Reading an antibody interface on a bacterial stress responsive protein

What can an antibody do with an alanine? The most distinctive residue of this site is a small alanine at the end of a helix, with a proline before it and a glutamine after it. It offers a binder little side chain, but its exposed backbone can accept or donate hydrogen bonds. The target is a stress responsive protein from Bacteria, and the binder is an antibody Fv with a heavy chain (HC) and a light chain (LC). All structures and binding outcomes here are computed, taken from a structure prediction model's view of the interface; none is measured.

Target: MLKHIVMWKFAPEAEGKTREENLDYVIGELKKLPAQIPQIRSMQIGKDVLGSEMSYDCGLIVEFDSLEDMRIYKDHPLHVAVSQYVKKVRTDRATVDFYD

Starting design: VH: QVQLQESGPGLVKPSETLSLTCTVSGGSNSSDVISWGWIRQPPGKGLEWIGSIYPNGVALYNPSLKSRVTISVDTSKNQFSLKMNSMTAADTAVYYCARLESALTSGGTVTARNYFRYWGQGTLVTVSS VL: QSALTQPPSVSGAPGQRVAISCTGSSANIGSGNNVHWYQQLPRTAPKLLIYGNSNRASGVPDRFSGSQSGTSASLVITGLQPEDEADYFCQSEDSTTFAAVFGTGTKVTVL

Predicted complex (target, then binder):
Amino acid sequence: MLKHIVMWKFAPEAEGKTREENLDYVIGELKKLPAQIPQIRSMQIGKDVLGSEMSYDCGLIVEFDSLEDMRIYKDHPLHVAVSQYVKKVRTDRATVDFYD
Amino acid sequence: QVQLQESGPGLVKPSETLSLTCTVSGGSNSSDVISWGWIRQPPGKGLEWIGSIYPNGVALYNPSLKSRVTISVDTSKNQFSLKMNSMTAADTAVYYCARLESALTSGGTVTARNYFRYWGQGTLVTVSS
Amino acid sequence: QSALTQPPSVSGAPGQRVAISCTGSSANIGSGNNVHWYQQLPRTAPKLLIYGNSNRASGVPDRFSGSQSGTSASLVITGLQPEDEADYFCQSEDSTTFAAVFGTGTKVTVL
């Protein structure tokens, strides 16, 4: 299984919305993807609950069978739309991809 | 009950643009897993998917038609539309709008994707001079 | 984009079993995409019959069943009835373009 892990920090305000509004929107759109993209084997996404100085604002874990399946996911128009929106509202992104 | 109704001209001249609207009424929504589509059927022929659109405005198109098709949605009016440029006699068909759904278990596992659950009655569009 | 292949016609007497094949490729049916089936009575819109390979839509009799294996799917009608005379279409999704792909259609004739 390939694990794709992403964390973001969001701006306090962007696109006419607060950080919390943008988090709700992005999480809501990402949660719709498993129903549309068969290559997604599992998806977990949530807001940070700790709020420490080292904390990001939300995290995503997606599982795929392969790097090719992750590429198909990344190129899907629904994912592209969410990704383009995230680029407008995020201030930081960290990612790691590994097989387990 | 979900009902879909196509509206627009039944006759289009060659080289001109077809514009159709689908109005959606009734029914309860599984809001996480719906989209809307356009399908056509030339007389006596099979079904051809033209394109689909999601509530957020993202559209998918049949690659063979993509260069001349635009689909849009207005969720405030419960409507979505089809615009198809450069019509020819080969585009004469019954045009259907439809609602696509996906099925999930109570645990969120997807068991079926993007089936055309509800169809409009269809509208014949003839391309003739 | 290629249509899914179906036989042009099948026929049977009332009470008999008929089967309709739907053949695709590794890019659609063979990639694990779900297969759906539609019934189209003369001069009417298609109606969902089977979704997700084998699930009957609401109101569809038990004599309709669907299955999928490899790059193919099958719709089986047992106990054939006169009202089953219609066109039947399968549908899948291309795994790389995400396009909906319909089968070529099968006319079922009840003798």

Numbering runs sequentially along each chain. The alanine is the target's A35. In the starting model, HC V33, S102, V110 and R113 gather around it, HC Y54, V58 and L60 lie toward the target's L78 and P77, and LC F98 covers I72, H76 and P77. Each variant below is compared with the current lead, which at first is this design.

1. What happens if HC Y54, in CDR-H2, becomes asparagine (Y54N)? The tyrosine hydrogen-bonds to the target's Q36 and packs against Q36 and L78. The variant is predicted to bind far more tightly and becomes the current lead. N54 itself only grazes L78, while HC V33 gains contact with K32 and V58 with A81. Some contacts elsewhere disappear, so the tally doesn't explain the gain; perhaps a smaller side chain lets its neighbors settle better.

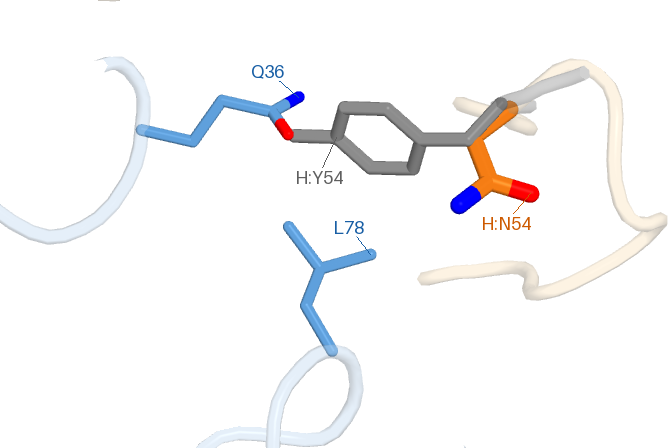
HC Y54N beside the target's Q36 and L78, with the old side chain in gray, the new one in orange and target residues in blue. Dashes in these pictures mark polar contacts in a single prediction; a bond that most other predictions lack is treated as absent in the text.

2. Now take HC D32T/L60D. In the current lead, D32 in CDR-H1 lies against the target's K32, and L60 in CDR-H2 packs on P77. What does the pair do? It is expected to reduce affinity greatly, and the lead stays. Neither new side chain can be placed reliably. A charge in place of a greasy contact with proline is a plausible cost, but the two swaps can't be separated.

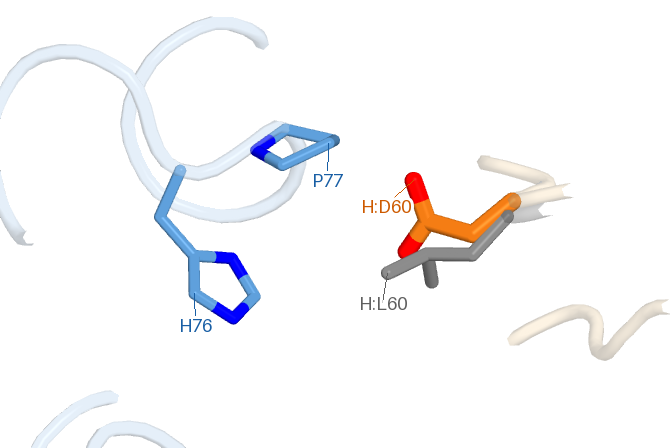
HC L60D, laid onto the earlier design's pose, near the target's H76 and P77.

3. How does HC N56L/N114G fare? N56, in CDR-H2, hydrogen-bonds to the target's E29; N114, in CDR-H3, does so to the backbone of Q36. The variant ranks far lower as a predicted binder, so the lead is unchanged. The model gives no dependable position for either new residue. Neither leucine nor glycine has a side chain that can hydrogen-bond, which may be the trouble, though the blame can't be divided.

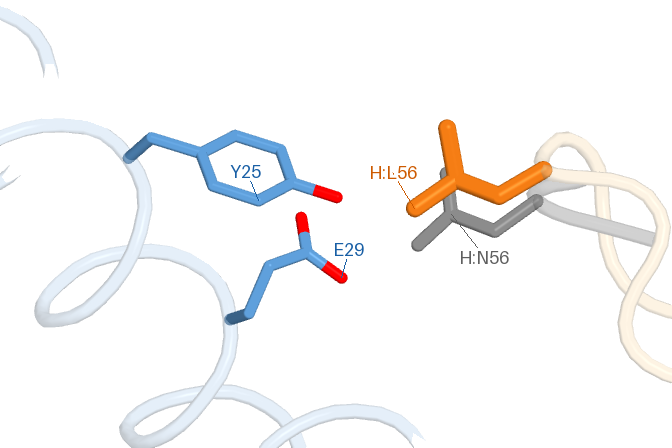
HC N56L, laid onto the earlier design's pose, near the target's Y25 and E29.

4. Can a residue matter without touching the target? HC L100, in CDR-H3, has no steady target contact, and L100A trims it. The variant is a poorer predicted binder, and the lead holds. A100 makes no steady contact either, so the interface doesn't explain the loss; the larger leucine may help support the loop.

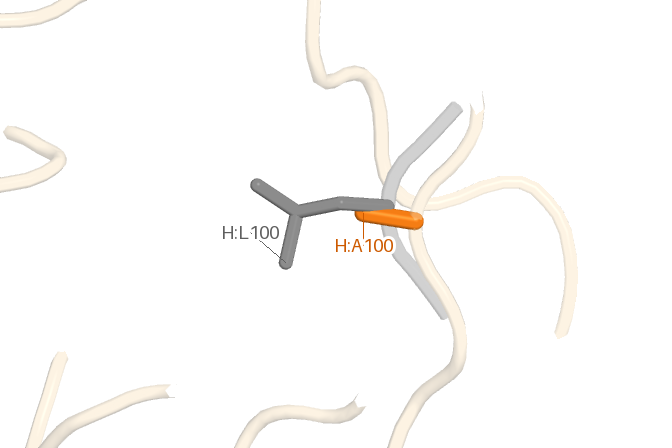
HC L100A, with no target residue close enough to be drawn.

5. What does HC V33T change? V33, in CDR-H1, packs on the target's K32, A35 and Q36. The outcome is a predicted loss of affinity, and V33 stays. T33 keeps only A35. Threonine is about valine's size but more polar, which may suit this packing less well.

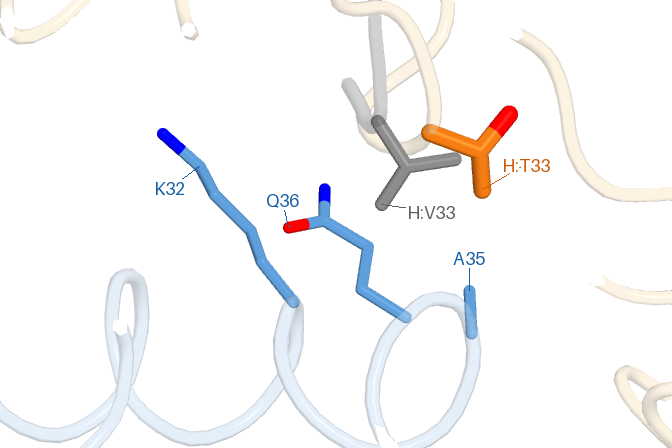
HC V33T beside the target's K32, A35 and Q36.

6. Consider one swap on each chain: HC S102M with LC N33F. S102, in CDR-H3, hydrogen-bonds to the backbone of A35 and packs on it; N33, in CDR-L1, packs on the target's P38 and hydrogen-bonds to Q39. Together they are predicted to bind far more weakly, and the lead remains. Neither replacement settles into a trustworthy position. Neither side chain can hydrogen-bond as the old one did, a likely but unapportioned cost.

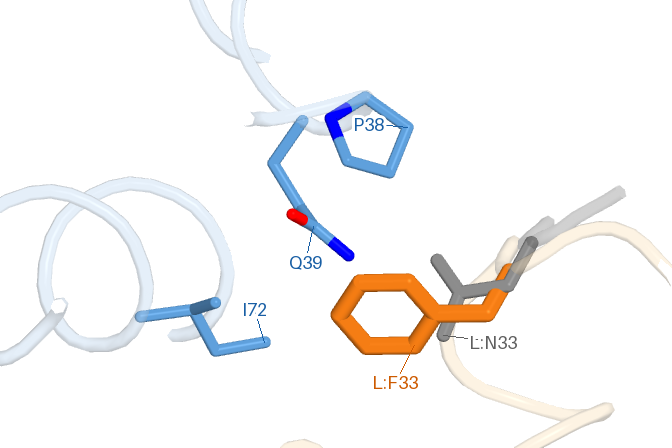
LC N33F near the target's P38, Q39 and I72.

7. And HC S102G with LC N33H, at the same two positions and so with the same old contacts to A35, P38 and Q39? This variant also ranks far lower in predicted binding, and neither swap is kept. Again the new residues have no reliable placement. Glycine has no side chain to replace serine's hydrogen bond, which may contribute; histidine's share is unknown.

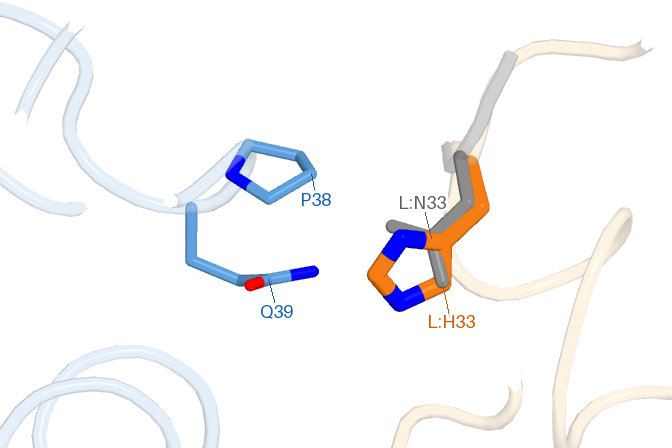
LC N33H, laid onto the earlier design's pose, near the target's P38 and Q39.

8. What follows from HC N114R with LC S95G? N114 hydrogen-bonds to the backbone of Q36, while S95, in CDR-L3, hydrogen-bonds to the target's Q39 and packs on I72. A large predicted loss follows, and the lead is retained. The model can't position either replacement with confidence. One residue becomes much bulkier and charged, the other loses its side chain; either could hurt.

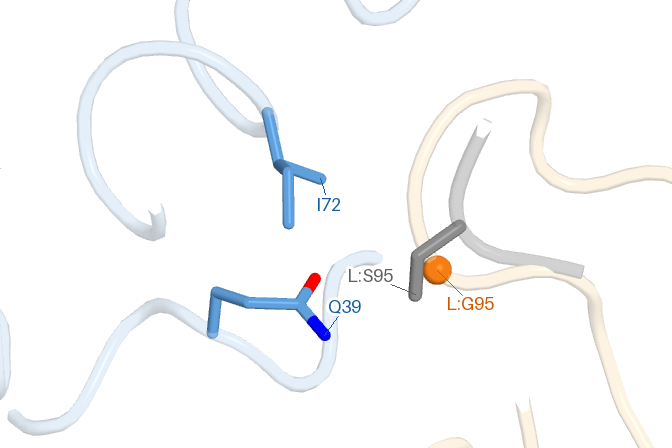
LC S95G, laid onto the earlier design's pose, near the target's Q39 and I72.

9. What if HC V110, a CDR-H3 residue packed on A35, becomes serine (V110S)? The variant is expected to bind more weakly, so valine stays. S110 makes only slight contact with P34 and A35, and LC N33 loses its packing on P38. Serine is smaller and more polar, so it probably covers the alanine less well.

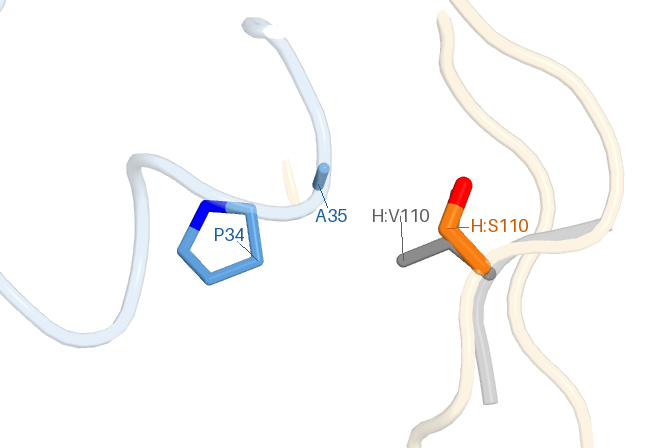
HC V110S beside the target's P34 and A35.

10. HC S102T/N114P alters two CDR-H3 residues that hydrogen-bond to the target's backbone, S102 at A35 and N114 at Q36. With what effect? Predicted affinity drops sharply, and both original residues stay. No firm placement emerges for T102 or P114. Proline's side chain can't hydrogen-bond, a possible reason, but the pair leaves threonine's part open.

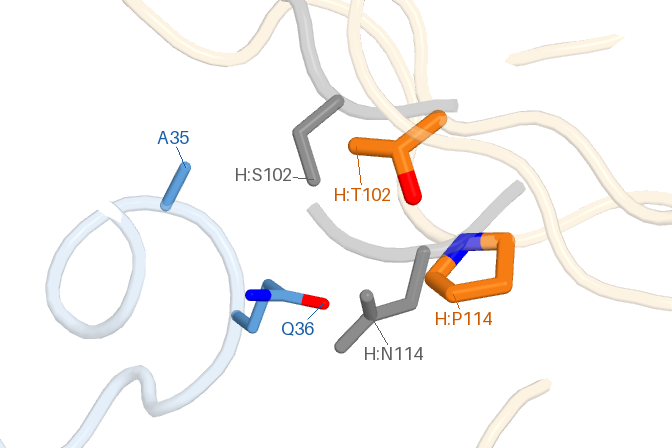
HC S102T and N114P near the target's A35 and Q36.

11. Does threonine at HC 102 look different beside another partner? In HC N56S/S102T, the old N56 hydrogen-bonds to E29, and the old S102 bonds to A35's backbone and packs there. The variant is a poorer predicted binder, and the lead stands. S56 hydrogen-bonds to both E29 and K32, and T102 to Q36, but HC R113 loses its bond to P34's backbone and its packing on A35. The new polar contacts may not repay that disruption.

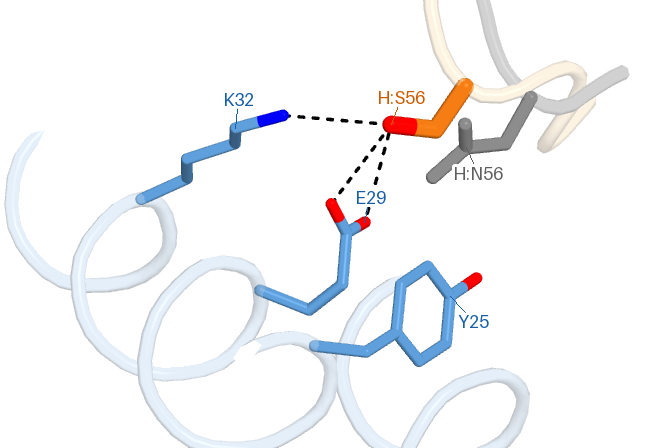
HC N56S beside the target's Y25, E29 and K32.

12. Back to HC V33, packed on K32, A35 and Q36: what does an aromatic ring do there, in V33Y? The variant ranks lower in predicted affinity, and valine remains. Y33 still packs on K32 and A35 but not Q36. Its bulk may fit this spot poorly.

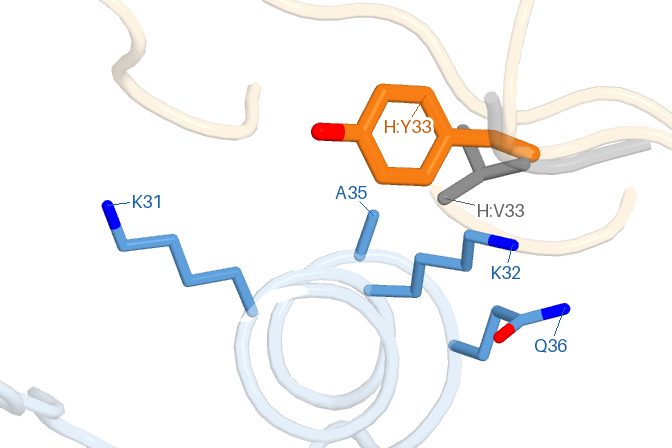
HC V33Y beside the target's K31, K32, A35 and Q36.

13. HC L60 packs on P77. What does its isomer bring, in L60I? The swap is expected to enhance affinity, and it joins Y54N in the current lead. I60 packs on the same proline, so the listed contacts don't explain the gain; isoleucine's different branching may simply fit better.

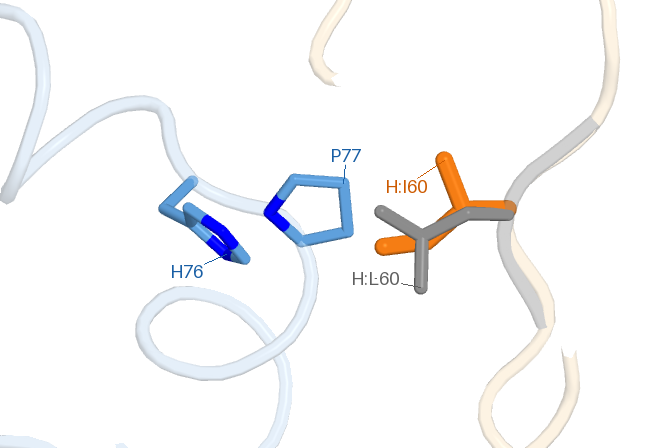
HC L60I near the target's H76 and P77.

14. What becomes of HC N114, bonded to the backbone of Q36, when it is replaced alone by tyrosine (N114Y)? The variant is predicted to bind far more weakly, and asparagine stays. Y114 has no steady target contact, although HC R113 now packs on I37. The large ring probably can't take up asparagine's compact, polar role.

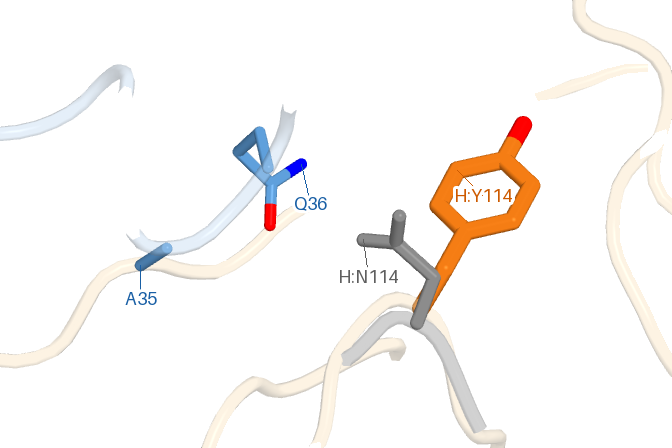
HC N114Y near the target's A35 and Q36.

15. And HC S102, which bonds to A35's backbone and packs on it, when S102Y is the only swap? It is a much poorer predicted binder, so serine remains. Y102 still packs on A35 but loses the hydrogen bond, even as R113 gains one to the same backbone. Tyrosine's size is the likely problem.

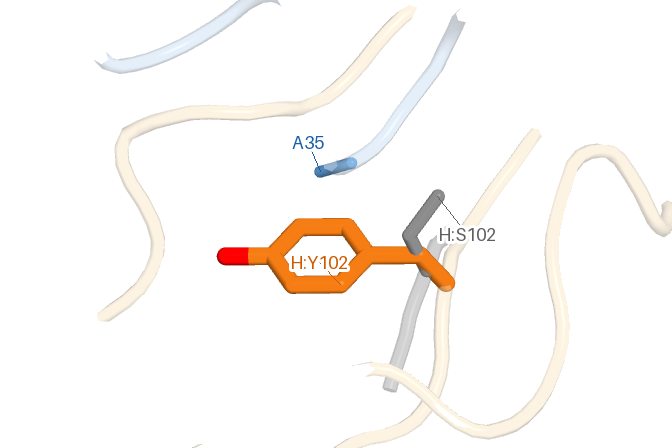
HC S102Y beside the target's A35.

16. What does LC S95M do, where serine bonds to Q39 and packs on I72? A predicted loss results, and the lead is unchanged. M95 keeps I72 but not Q39. Methionine's side chain can't supply that hydrogen bond, which may explain the loss.

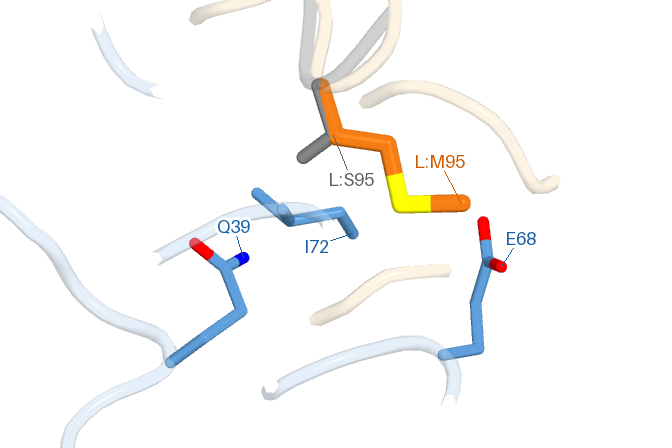
LC S95M near the target's Q39, E68 and I72.

17. HC N54I/S102Y pairs a swap at N54, which packs on L78, with one at S102, which bonds to and packs on A35. How does it rank? Far lower in predicted binding, so neither is adopted. Both new residues lack a dependable placement. S102Y alone already brings a large predicted loss, so the effect of N54I stays unresolved.

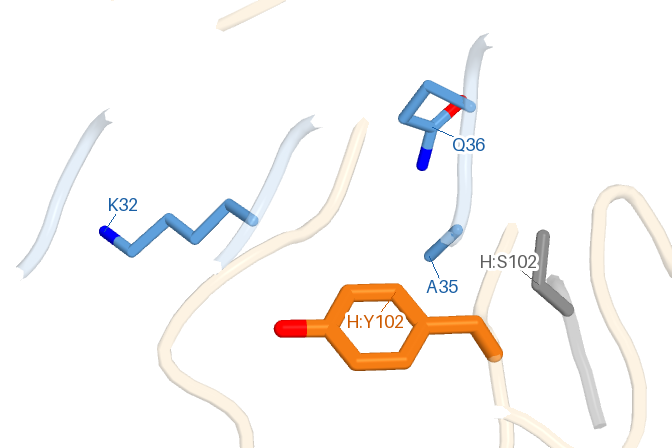
HC S102Y near the target's K32, A35 and Q36.

18. Finally, LC G32R/E93Y. G32, in CDR-L1, lightly touches P38; E93, in CDR-L3, lightly touches Q36, P38 and H76. What changes? The variant is predicted to bind far more tightly, and both swaps enter the lead. R32 hydrogen-bonds to P38's backbone and packs on the target's R41, despite the like charge, while Y93 has no steady contact. LC S31 gains a hydrogen bond to Q39 as N33 loses its own. Arginine's long side chain offers reach that glycine lacks, but the pair can't be split.

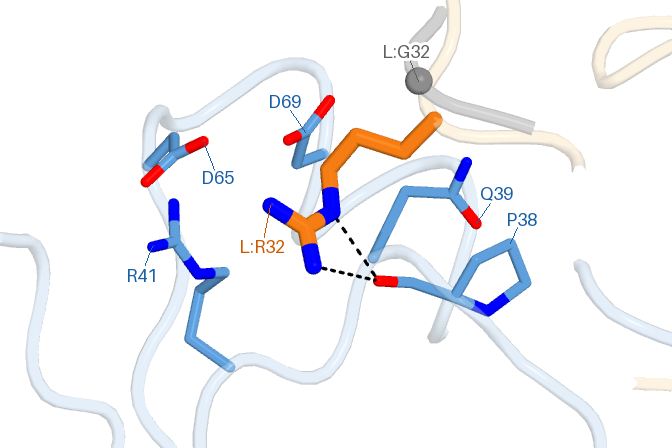
LC G32R near the target's P38, Q39, R41, D65 and D69.

The best design overall therefore carries HC Y54N and L60I with LC G32R and E93Y, and it ranks far above the start in predicted binding.

Final design: VH: QVQLQESGPGLVKPSETLSLTCTVSGGSNSSDVISWGWIRQPPGKGLEWIGSINPNGVAIYNPSLKSRVTISVDTSKNQFSLKMNSMTAADTAVYYCARLESALTSGGTVTARNYFRYWGQGTLVTVSS VL: QSALTQPPSVSGAPGQRVAISCTGSSANIGSRNNVHWYQQLPRTAPKLLIYGNSNRASGVPDRFSGSQSGTSASLVITGLQPEDEADYFCQSYDSTTFAAVFGTGTKVTVL

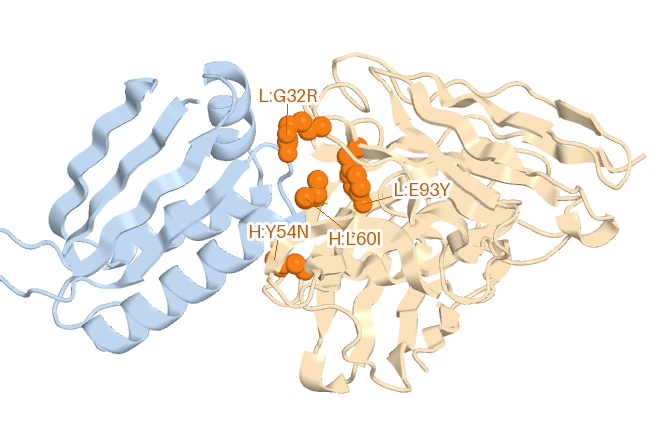
The whole final complex, with the target in pale blue, the binder in pale orange and the side chains that differ from the start as orange spheres.

So what does this target want from a binder? Around A35, the predictions favor compact, greasy side chains at HC 33 and 110: valine outranks threonine and tyrosine at the first, and serine at the second. HC 102 favors a small serine that can bond to A35's backbone. Tyrosine there is costly on its own; glycine, methionine and threonine appear only in losing pairs, so their individual costs are uncertain. HC 114 favors asparagine facing Q36's backbone, with tyrosine clearly disfavored and glycine, arginine and proline tested only in company.

Toward P77 and L78, the predictions favor isoleucine over leucine at HC 60 and asparagine over tyrosine at HC 54. A charge at HC 60 looks risky, though it was tried only alongside another swap. At HC 56, a polar residue can reach E29, but no variant isolates its value.

On the light chain, S95 is preferred to methionine, consistent with a useful bond to Q39. Arginine at LC 32 reaches P38's backbone, but its benefit is tied to the tyrosine at LC 93. HC R113 and LC F98 hold broad contacts in the final model, yet neither was varied, so their importance is inferred from contacts alone. And HC L100 is a reminder to avoid trimming a loop residue merely because it doesn't touch the target.